# Reshaping a nanobody against an N-acetyltransferase domain

Our target is an N-acetyltransferase domain-containing protein from Nocardiaceae: MSTEVRLNTALERFEIHVDGAIAGYAEYQDTQSERAFVHTEIYPSYEGQGYGRDLLEAALNSTAADKLGALPMCPMVHHFIQTRPEYLVMVPHWARDSLNLPQ

Our starting nanobody is: QVKLQESGGGLVQPGESLTLSCAVSVRGFLIITTGWYRQAPGKQREMVASINVLGITKYLDSVKGRFTVSRDNTKNTVKLQMNSLKPEDTAIYYCNAGAFNRIEPGSYWGQGTQVTVSS

This is the structural model for those sequences.
């Protein structure tokens, strides 16, 4: 079994592939300074197997490598970030109250 | 652009209900929050209720249990259901959006709708 997270710039999303089949994705819209995650989905047959974590770790690590902040504007990324200080620091302070995140 | 237009205000008796509606028209922005503020004569504008992009709501303590904010993304509308209205709820009610363009956040406002609760 092979797992790979790919950046699809044409569709503006990170994709997680399991044995060559797409298992889920995290859509984004970039601004000059932030990557806004607007929709994230793991397909039903792949749920509960850690693929959401693998996808979001890769997506957020790639975002940090691009020197972008993160805006968790979908439920899965928002939940993922709330308990992970290493990623919460990527959220700009101006957005934290609006997104119900700690200052 | 972010354009907001309120409707549903009016004159009511104490204990009655009103529903405010806000039509939200947006192009080129990401909406992070929408909500309702009010301003009574001689007072500062205060947040009444808000709902963010994740569906998380916040309420002014004095309206909790009486007011409900909701969003219909299909119709791009934000509503405020106001039940058990009191004279102290008399104010101009404003729809507000916190939105982000390509570089910086902004705050956008409707023209306001008058709510008057008389004895």
């Amino acid at each position: 079994m092979s797992t790979e997270v790919r950046l699809n710039t044409a569709l503006e999303r990170f994709e997680i592939h399991v044995d060559g089949a797409i298992a889920g994705y995290a859509e984004y819209q970039d601004t000059q300074s932030e990557r806004a995650f607007v929709h994230t989905e793991i397909y039903p047959s792949y749920e509960g197997q850690g693929y959401g974590r693998d996808l979001l770790e890769a997506a957020l690590n790639s975002t940090a490598a691009d020197k972008l902040g993160a805006l968790p504007m979908c439920p899965m990324v928002h939940h993922f970030i709330q308990t992970r200080p290493e990623y919460l620091v990527m959220v700009p302070h101006w957005a934290r109250d609006s997104l119900n995140l700690p200052q | 652009q972010v354009k907001l237009q309120e409707s549903g205000g009016g004159l009511v008796q104490p204990g009655e209900s009103l529903t405010l509606s806000c039509a939200v028209s947006v192009r080129g922005f990401l909406i992070i929050t929408t909500g309702w503020y009010r301003q009574a004569p001689g007072k500062q504008r205060e947040m009444v209720a808000s709902i963010n992009v994740l569906g998380i709501t916040k309420y002014l303590d004095s309206v909790k249990g009486r007011f409900t904010v909701s969003r219909d993304n299909t119709k791009n509308t934000v509503k405020l259901q106001m039940n058990s209205l009191k004279p102290e709820d008399t104010a101009i009610y404003y729809c507000n959006a916190g939105a982000f363009n390509r570089i910086e956040p902004g705050s956008y406002w409707g023209q306001g709708t008058q709510v008057t609760v008389s004895s």

The site includes a target strand bearing Q29, a loop-and-helix stretch from M73 to H78, and a short helix and loop from W94 to N100. Residues are numbered sequentially along each chain, with no antibody scheme, and "position" always refers to the binder.

Nothing here is measured: the structures are computed, and each mutation's effect is inferred from them. Every step mutates the best design so far, which we call the reference.

## Step 1: Positions 53 and 100

We begin with V to Y at position 53 in CDR2 and F to M at position 100 in CDR3. The valine rests on target M73, and the phenylalanine on T31, L71 and W94.

The pair is expected to hurt badly, so the reference stands. Tyrosine still meets M73, but methionine loses L71, perhaps because a flexible chain fills this space less well than a ring.

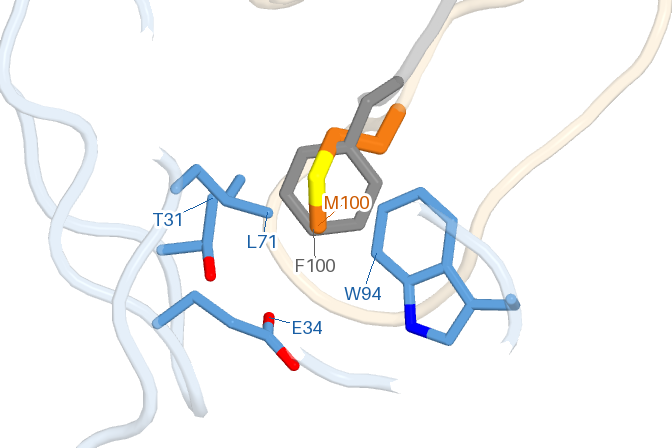
F to M at position 100 near target T31, L71 and W94, with the old side chain gray, the new one orange and target residues blue. Dashes in these pictures mark polar contacts in a single prediction; only those that persist from model to model count as bonds in the text.

## Step 2: Positions 30, 53 and 100

Now take L to E at position 30 in CDR1, V to T at 53 and F to M at 100. The leucine and valine both touch target M73, while the ring lies against T31, L71 and W94.

Predicted binding is far weaker, and we discard the variant. It cannot be placed reliably, so we have no contacts to read. Polar groups may suit the greasy M73 poorly.

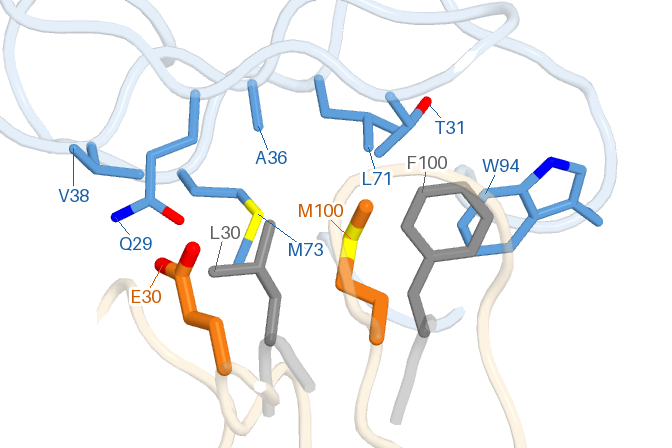
F to M at position 100 and L to E at 30, overlaid on the earlier pose near target Q29, L71, M73 and W94.

## Step 3: Positions 56, 98 and 101

Here we have I to E at position 56, G to L at 98 and N to S at 101. The isoleucine leans on target N100; the other two, in CDR3, have no lasting contact.

This is expected to help, and all three enter the reference. Glutamate hydrogen-bonds to target N100, as does binder K58, while leucine grazes S98 and serine grazes T31. Either the polar bonds or the added bulk at 98 could contribute.

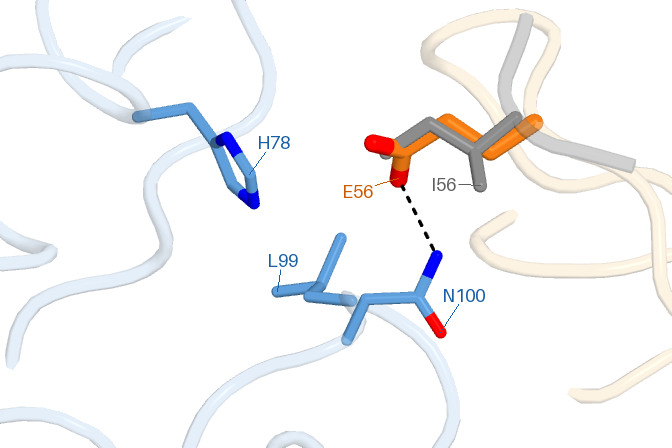
I to E at position 56, beside target H78, L99 and N100.

## Step 4: Positions 52 and 101

Next come N to Y at position 52 and S to L at 101. The asparagine hydrogen-bonds to the backbone of target S98, and the serine only brushes T31.

The variant is predicted to bind much more weakly and is dropped. Its placement is uncertain, but a bulky tyrosine seems unlikely to reproduce asparagine's short-range bond.

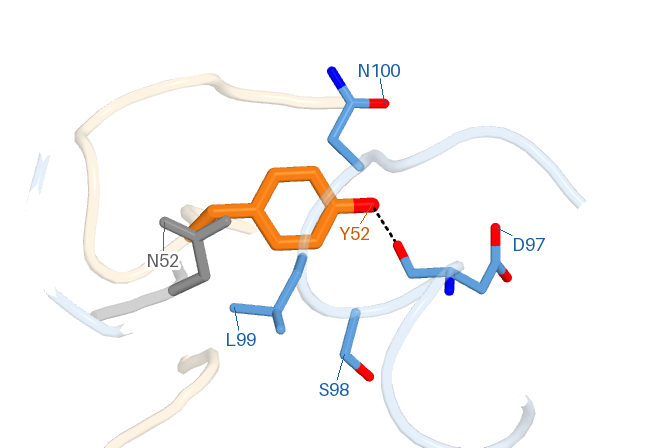
N to Y at position 52, near target D97, S98, L99 and N100.

## Step 5: Positions 56 and 98

Consider E to I at position 56 and L to H at 98. The glutamate bonds to target N100, and the leucine skims S98.

Together they are expected to hurt, so neither stays. Histidine still skims S98, but the hydrogen bonds to N100 disappear, along with binder R102's backbone bond to target Q32. Those lost bonds may matter, or position 98 may prefer a nonpolar side chain.

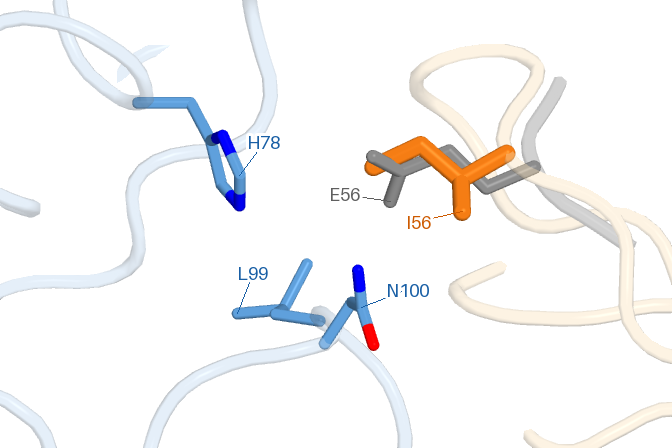
E to I at position 56, beside target H78, L99 and N100.

## Step 6: Positions 54 and 105

We turn to L to F at position 54 and P to A at 105. The leucine covers target M73, C74, P75 and H78, and the proline touches W94.

Tighter binding is predicted, and both are carried forward. Phenylalanine covers the same patch and reaches L99 in this structure, while alanine keeps W94. Binder R102 gains a salt bridge to target E12, though binder L30 loosens its hold. The ring plausibly fills the patch better, but we cannot separate the contributions.

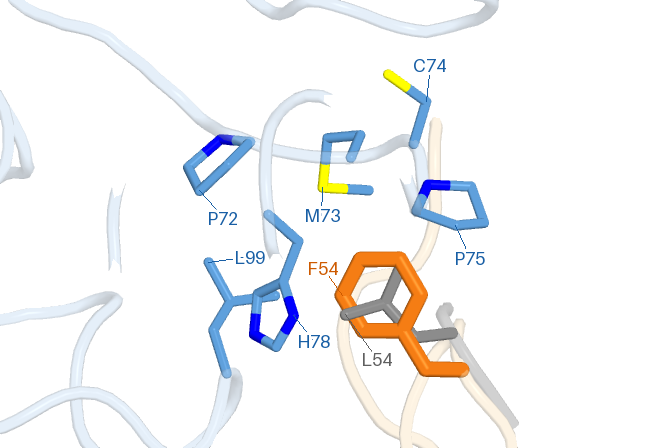
L to F at position 54, against target M73, C74, P75, H78 and L99.

## Step 7: Positions 31, 33 and 102

This step makes I to L at position 31, T to H at 33 and R to Y at 102. The first two lightly touch target M73 and S98, respectively. The arginine pairs with E12 and bonds backbone to backbone with Q32.

We expect these to hurt considerably and keep the reference. Tyrosine preserves the backbone bond but cannot form the salt bridge. Leucine changes little, while histidine presses on S98 and binder I32 loses that contact. Both lost charge and crowding are possible causes.

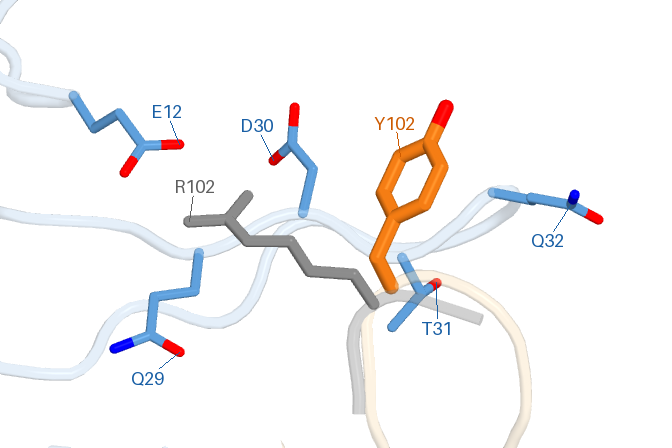
R to Y at position 102, near target E12, T31 and Q32.

## Step 8: Positions 30 and 33

Within CDR1, we try L to W at position 30 and T to A at 33. The leucine now only skirts target Q29, V38 and M73, and the threonine grazes S98.

The design is predicted to bind more tightly and becomes the reference. Tryptophan settles against Q29 and V38, while alanine stays marginal. The broad ring may cover these strands better, or the smaller residue at 33 may ease the fit.

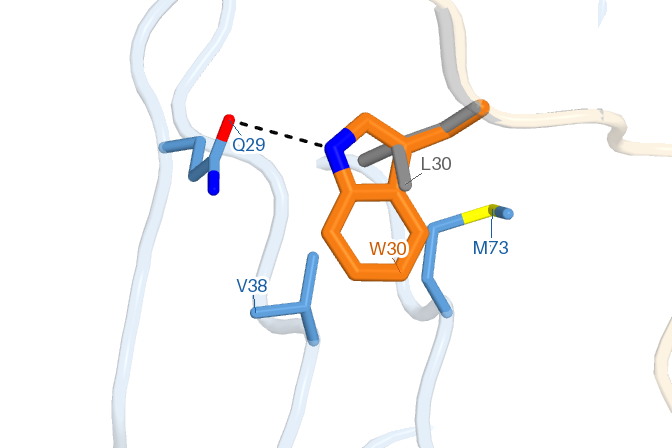
L to W at position 30, near target Q29, V38 and M73.

## Step 9: Positions 56 and 105

Next are E to M at position 56 and A to N at 105, replacing residues that meet target N100 and W94, respectively.

Predicted binding is essentially unchanged, and the reference stays. Methionine touches H78 and N100, and asparagine retains W94. The hydrogen bonds to N100 vanish, so they appear dispensable, perhaps offset here by packing.

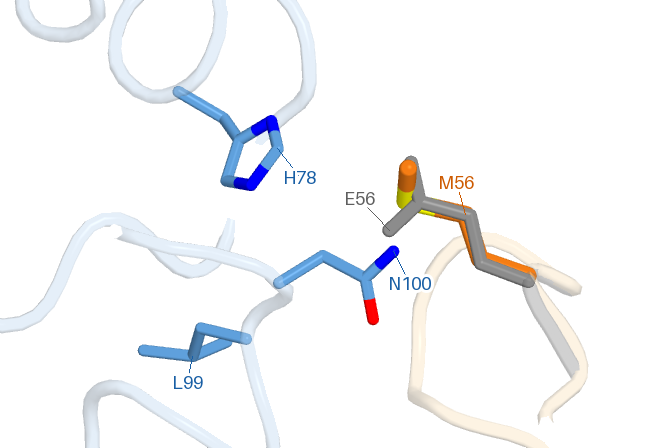
E to M at position 56, beside target H78, L99 and N100.

## Step 10: Positions 30, 56 and 103

Now we combine W to L at position 30, E to I at 56 and I to R at 103. The tryptophan lies on target Q29 and V38, the glutamate bonds to N100, and the isoleucine brushes Q32.

These are expected to make little difference, and we adopt none. Leucine's contacts are faint, isoleucine touches N100 without bonding, and arginine stays peripheral. Unless arginine compensates, neither tryptophan nor glutamate is essential, which makes positions 33 and 98 more plausible contributors to the earlier gains.

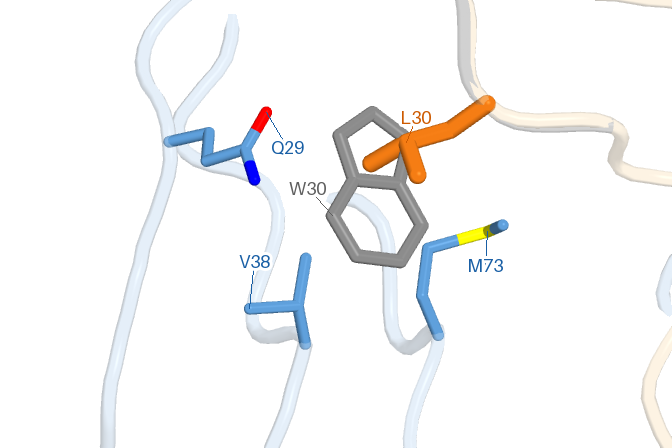
W to L at position 30, near target Q29, V38 and M73.

## Step 11: Positions 100 and 101

In CDR3, take F to M at position 100 and S to M at 101. The ring now nestles among target T31, A36, L71 and M73, while the serine skims T31.

A large loss in binding is predicted, so we move on without them. Methionine at 100 misses M73, and its neighbor remains marginal. The bonds to target N100 and Q32 also go. Every variant with methionine at 100 has fared badly, suggesting that the ring braces the interface.

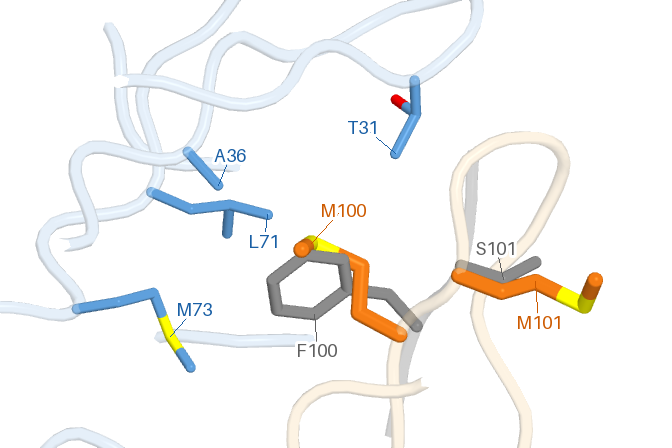
F to M at position 100 and S to M at 101, near target T31, A36, L71 and M73.

## Step 12: Positions 53, 54 and 56

In CDR2, we make V to Y at position 53, F to W at 54 and E to T at 56. Their current target partners are M73, the M73–H78 patch and N100, respectively.

This combination is expected to hurt greatly and is set aside. Tryptophan bonds to M73's backbone and reaches L99, but loses C74 and P75. Tyrosine keeps M73, and threonine scarcely reaches N100. The larger rings may simply fit poorly.

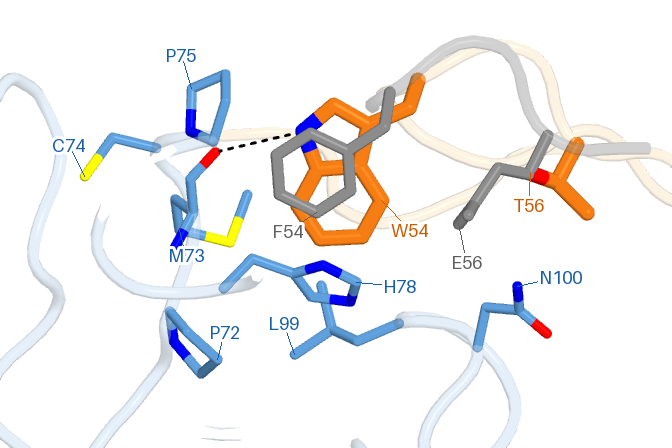
F to W at position 54 and E to T at 56, near target M73, P75, H78 and N100.

## Step 13: Positions 30, 54 and 98

Here three starting residues return: W to L at position 30, F to L at 54 and L to G at 98. The tryptophan contacts target Q29 and V38, the phenylalanine covers the M73–H78 patch, and the leucine now rests on W94.

Binding is predicted to weaken, and the reference holds. Position 30 loses V38, position 54 loses M73, and glycine loses touch with the target. Since leucine at 30 was tolerated earlier, lost packing at 54 or 98 is the likelier cause.

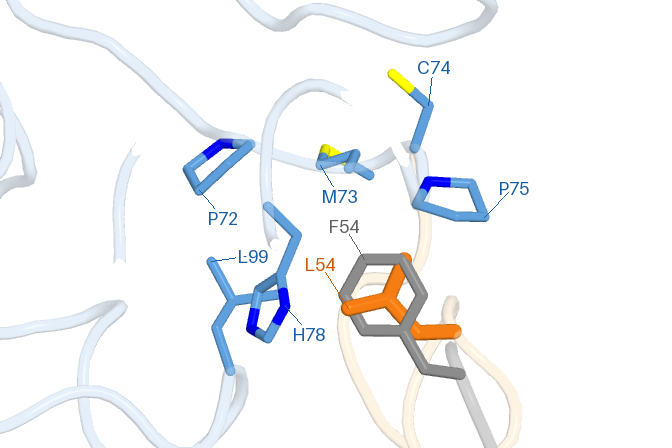
F to L at position 54, against target M73, C74, P75 and H78.

## Step 14: Positions 54 and 98

We next examine F to S at position 54 and L to A at 98, residues that sit on the target's M73–H78 patch and W94.

The variant is predicted to bind far more weakly and is not kept. Both small side chains make only glancing contact. The binder shifts, losing the bonds from its N52 to target S98 and its E56 to target N100. Hydrophobic bulk probably helps hold those polar groups in place.

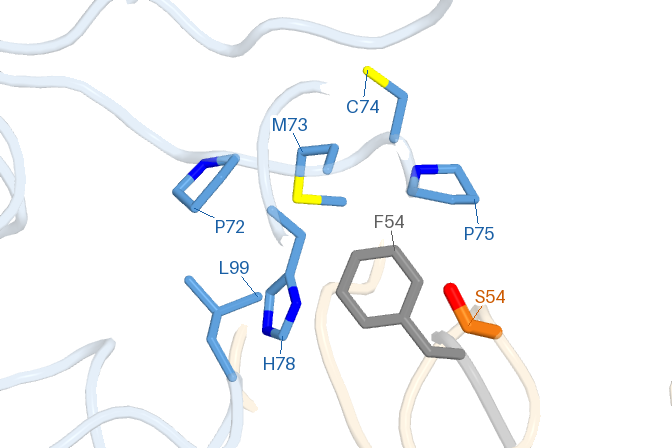
F to S at position 54, near target M73, P75 and H78.

## Step 15: Positions 30, 56 and 58

Consider W to D at position 30, E to F at 56 and K to L at 58. Tryptophan covers target Q29 and V38, and glutamate bonds to N100. Lysine bonds to N100 and D97's backbone, and forms a salt bridge with D97.

These are expected to hurt severely, leaving the reference in place. The binder docks differently, with aspartate grazing S98, phenylalanine on Q32 and leucine on T31. Losing the charge pair with D97 may help unseat it.

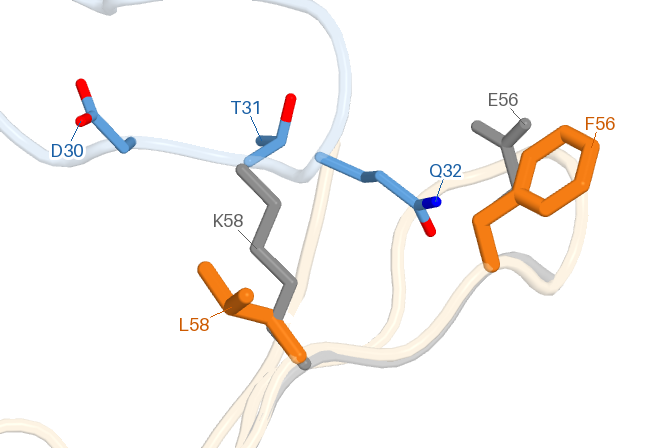
K to L at position 58 and E to F at 56 near target D30, T31 and Q32, with the old binder overlaid on the new pose.

## Step 16: Positions 53, 54 and 103

Now come V to S at position 53, F to S at 54 and I to L at 103. The first two share target M73, with the ring extending to H78; the isoleucine brushes Q32.

Much weaker binding is predicted, and we keep none of them. Position 54 retains only H78, and 103 stays peripheral. New hydrogen bonds, from binder S53 to target M73's backbone and binder E56 to target H78, apparently cannot repay the lost packing and lost bonds to N100 and Q32.

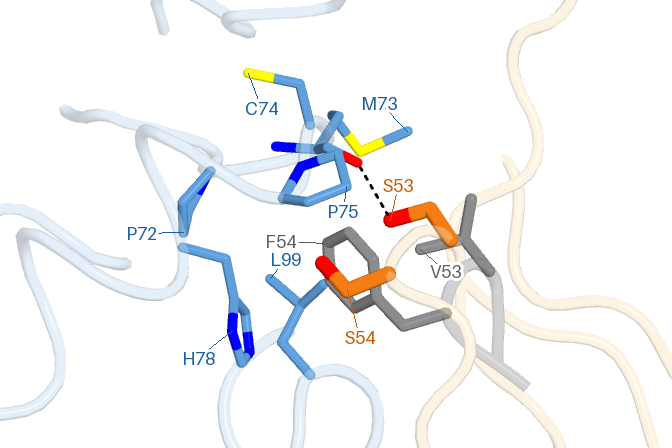
F to S at position 54 and V to S at 53, near target M73, P75 and H78.

## Step 17: Positions 54, 56 and 103

Take F to G at position 54, E to S at 56 and I to V at 103. These residues meet the target's M73–H78 patch, N100 and, faintly, Q32.

The changes are expected to hurt substantially, and the reference remains. Glycine no longer engages the target, serine and valine only graze their partners, and binder K58 loses N100. Uncovering the largely hydrophobic patch is probably the main cost.

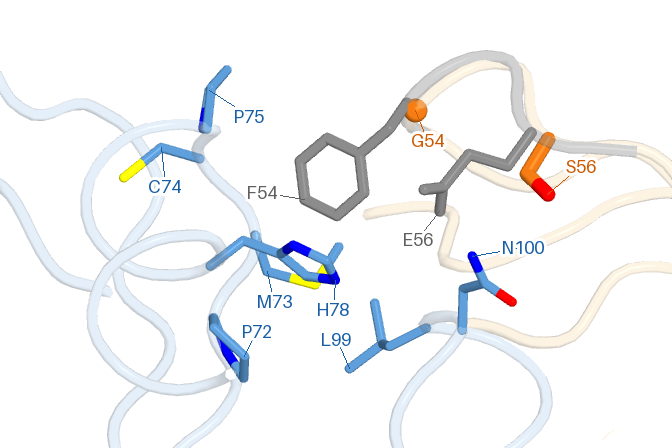
F to G at position 54 and E to S at 56, near target M73, P75, H78 and N100.

## What this target wants from a binder

The best design comes from step 8 and also carries the mutations of steps 3 and 6. It is predicted to bind far more tightly than the start, with a confidently modelled interface: QVKLQESGGGLVQPGESLTLSCAVSVRGFWIIATGWYRQAPGKQREMVASINVFGETKYLDSVKGRFTVSRDNTKNTVKLQMNSLKPEDTAIYYCNALAFSRIEAGSYWGQGTQVTVSS

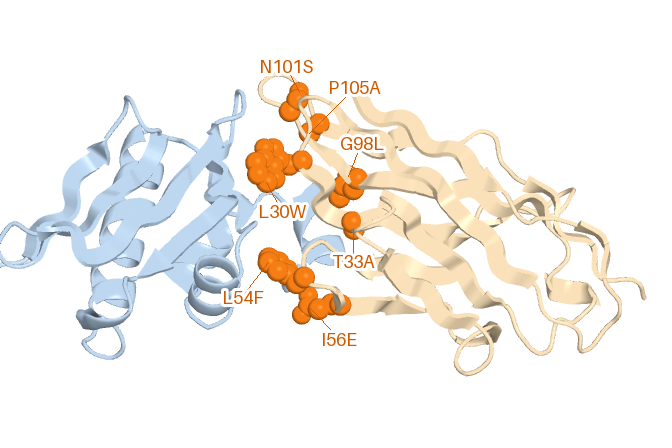
The final complex, with the target pale blue, the binder pale orange and side chains that differ from the start as orange spheres.

Mutations always came in groups, so individual preferences remain inferences. The predictions favor phenylalanine at position 54 over the target's M73–H78 patch, and another at 100 among T31, A36, L71 and M73. Aliphatic side chains complete the packing: valine at 53 on M73, isoleucine at 32 on M73, W94 and L99, and leucine at 98 on W94.

Around that core, they favor asparagine at position 52 for the backbone of target S98, lysine at 58 for D97, and arginine at 102 for E12. Tryptophan or leucine serves at 30, and a small residue seems to suit 33. Position 56 accepts glutamate, methionine or isoleucine, while 103 and 105 appear tolerant.

The predictions argue against shrinking 54 or 98, replacing the ring at 100 with methionine, putting tyrosine at 52 or 53 or tryptophan at 54, and introducing an acid at 30 or removing the positive charges at 58 and 102.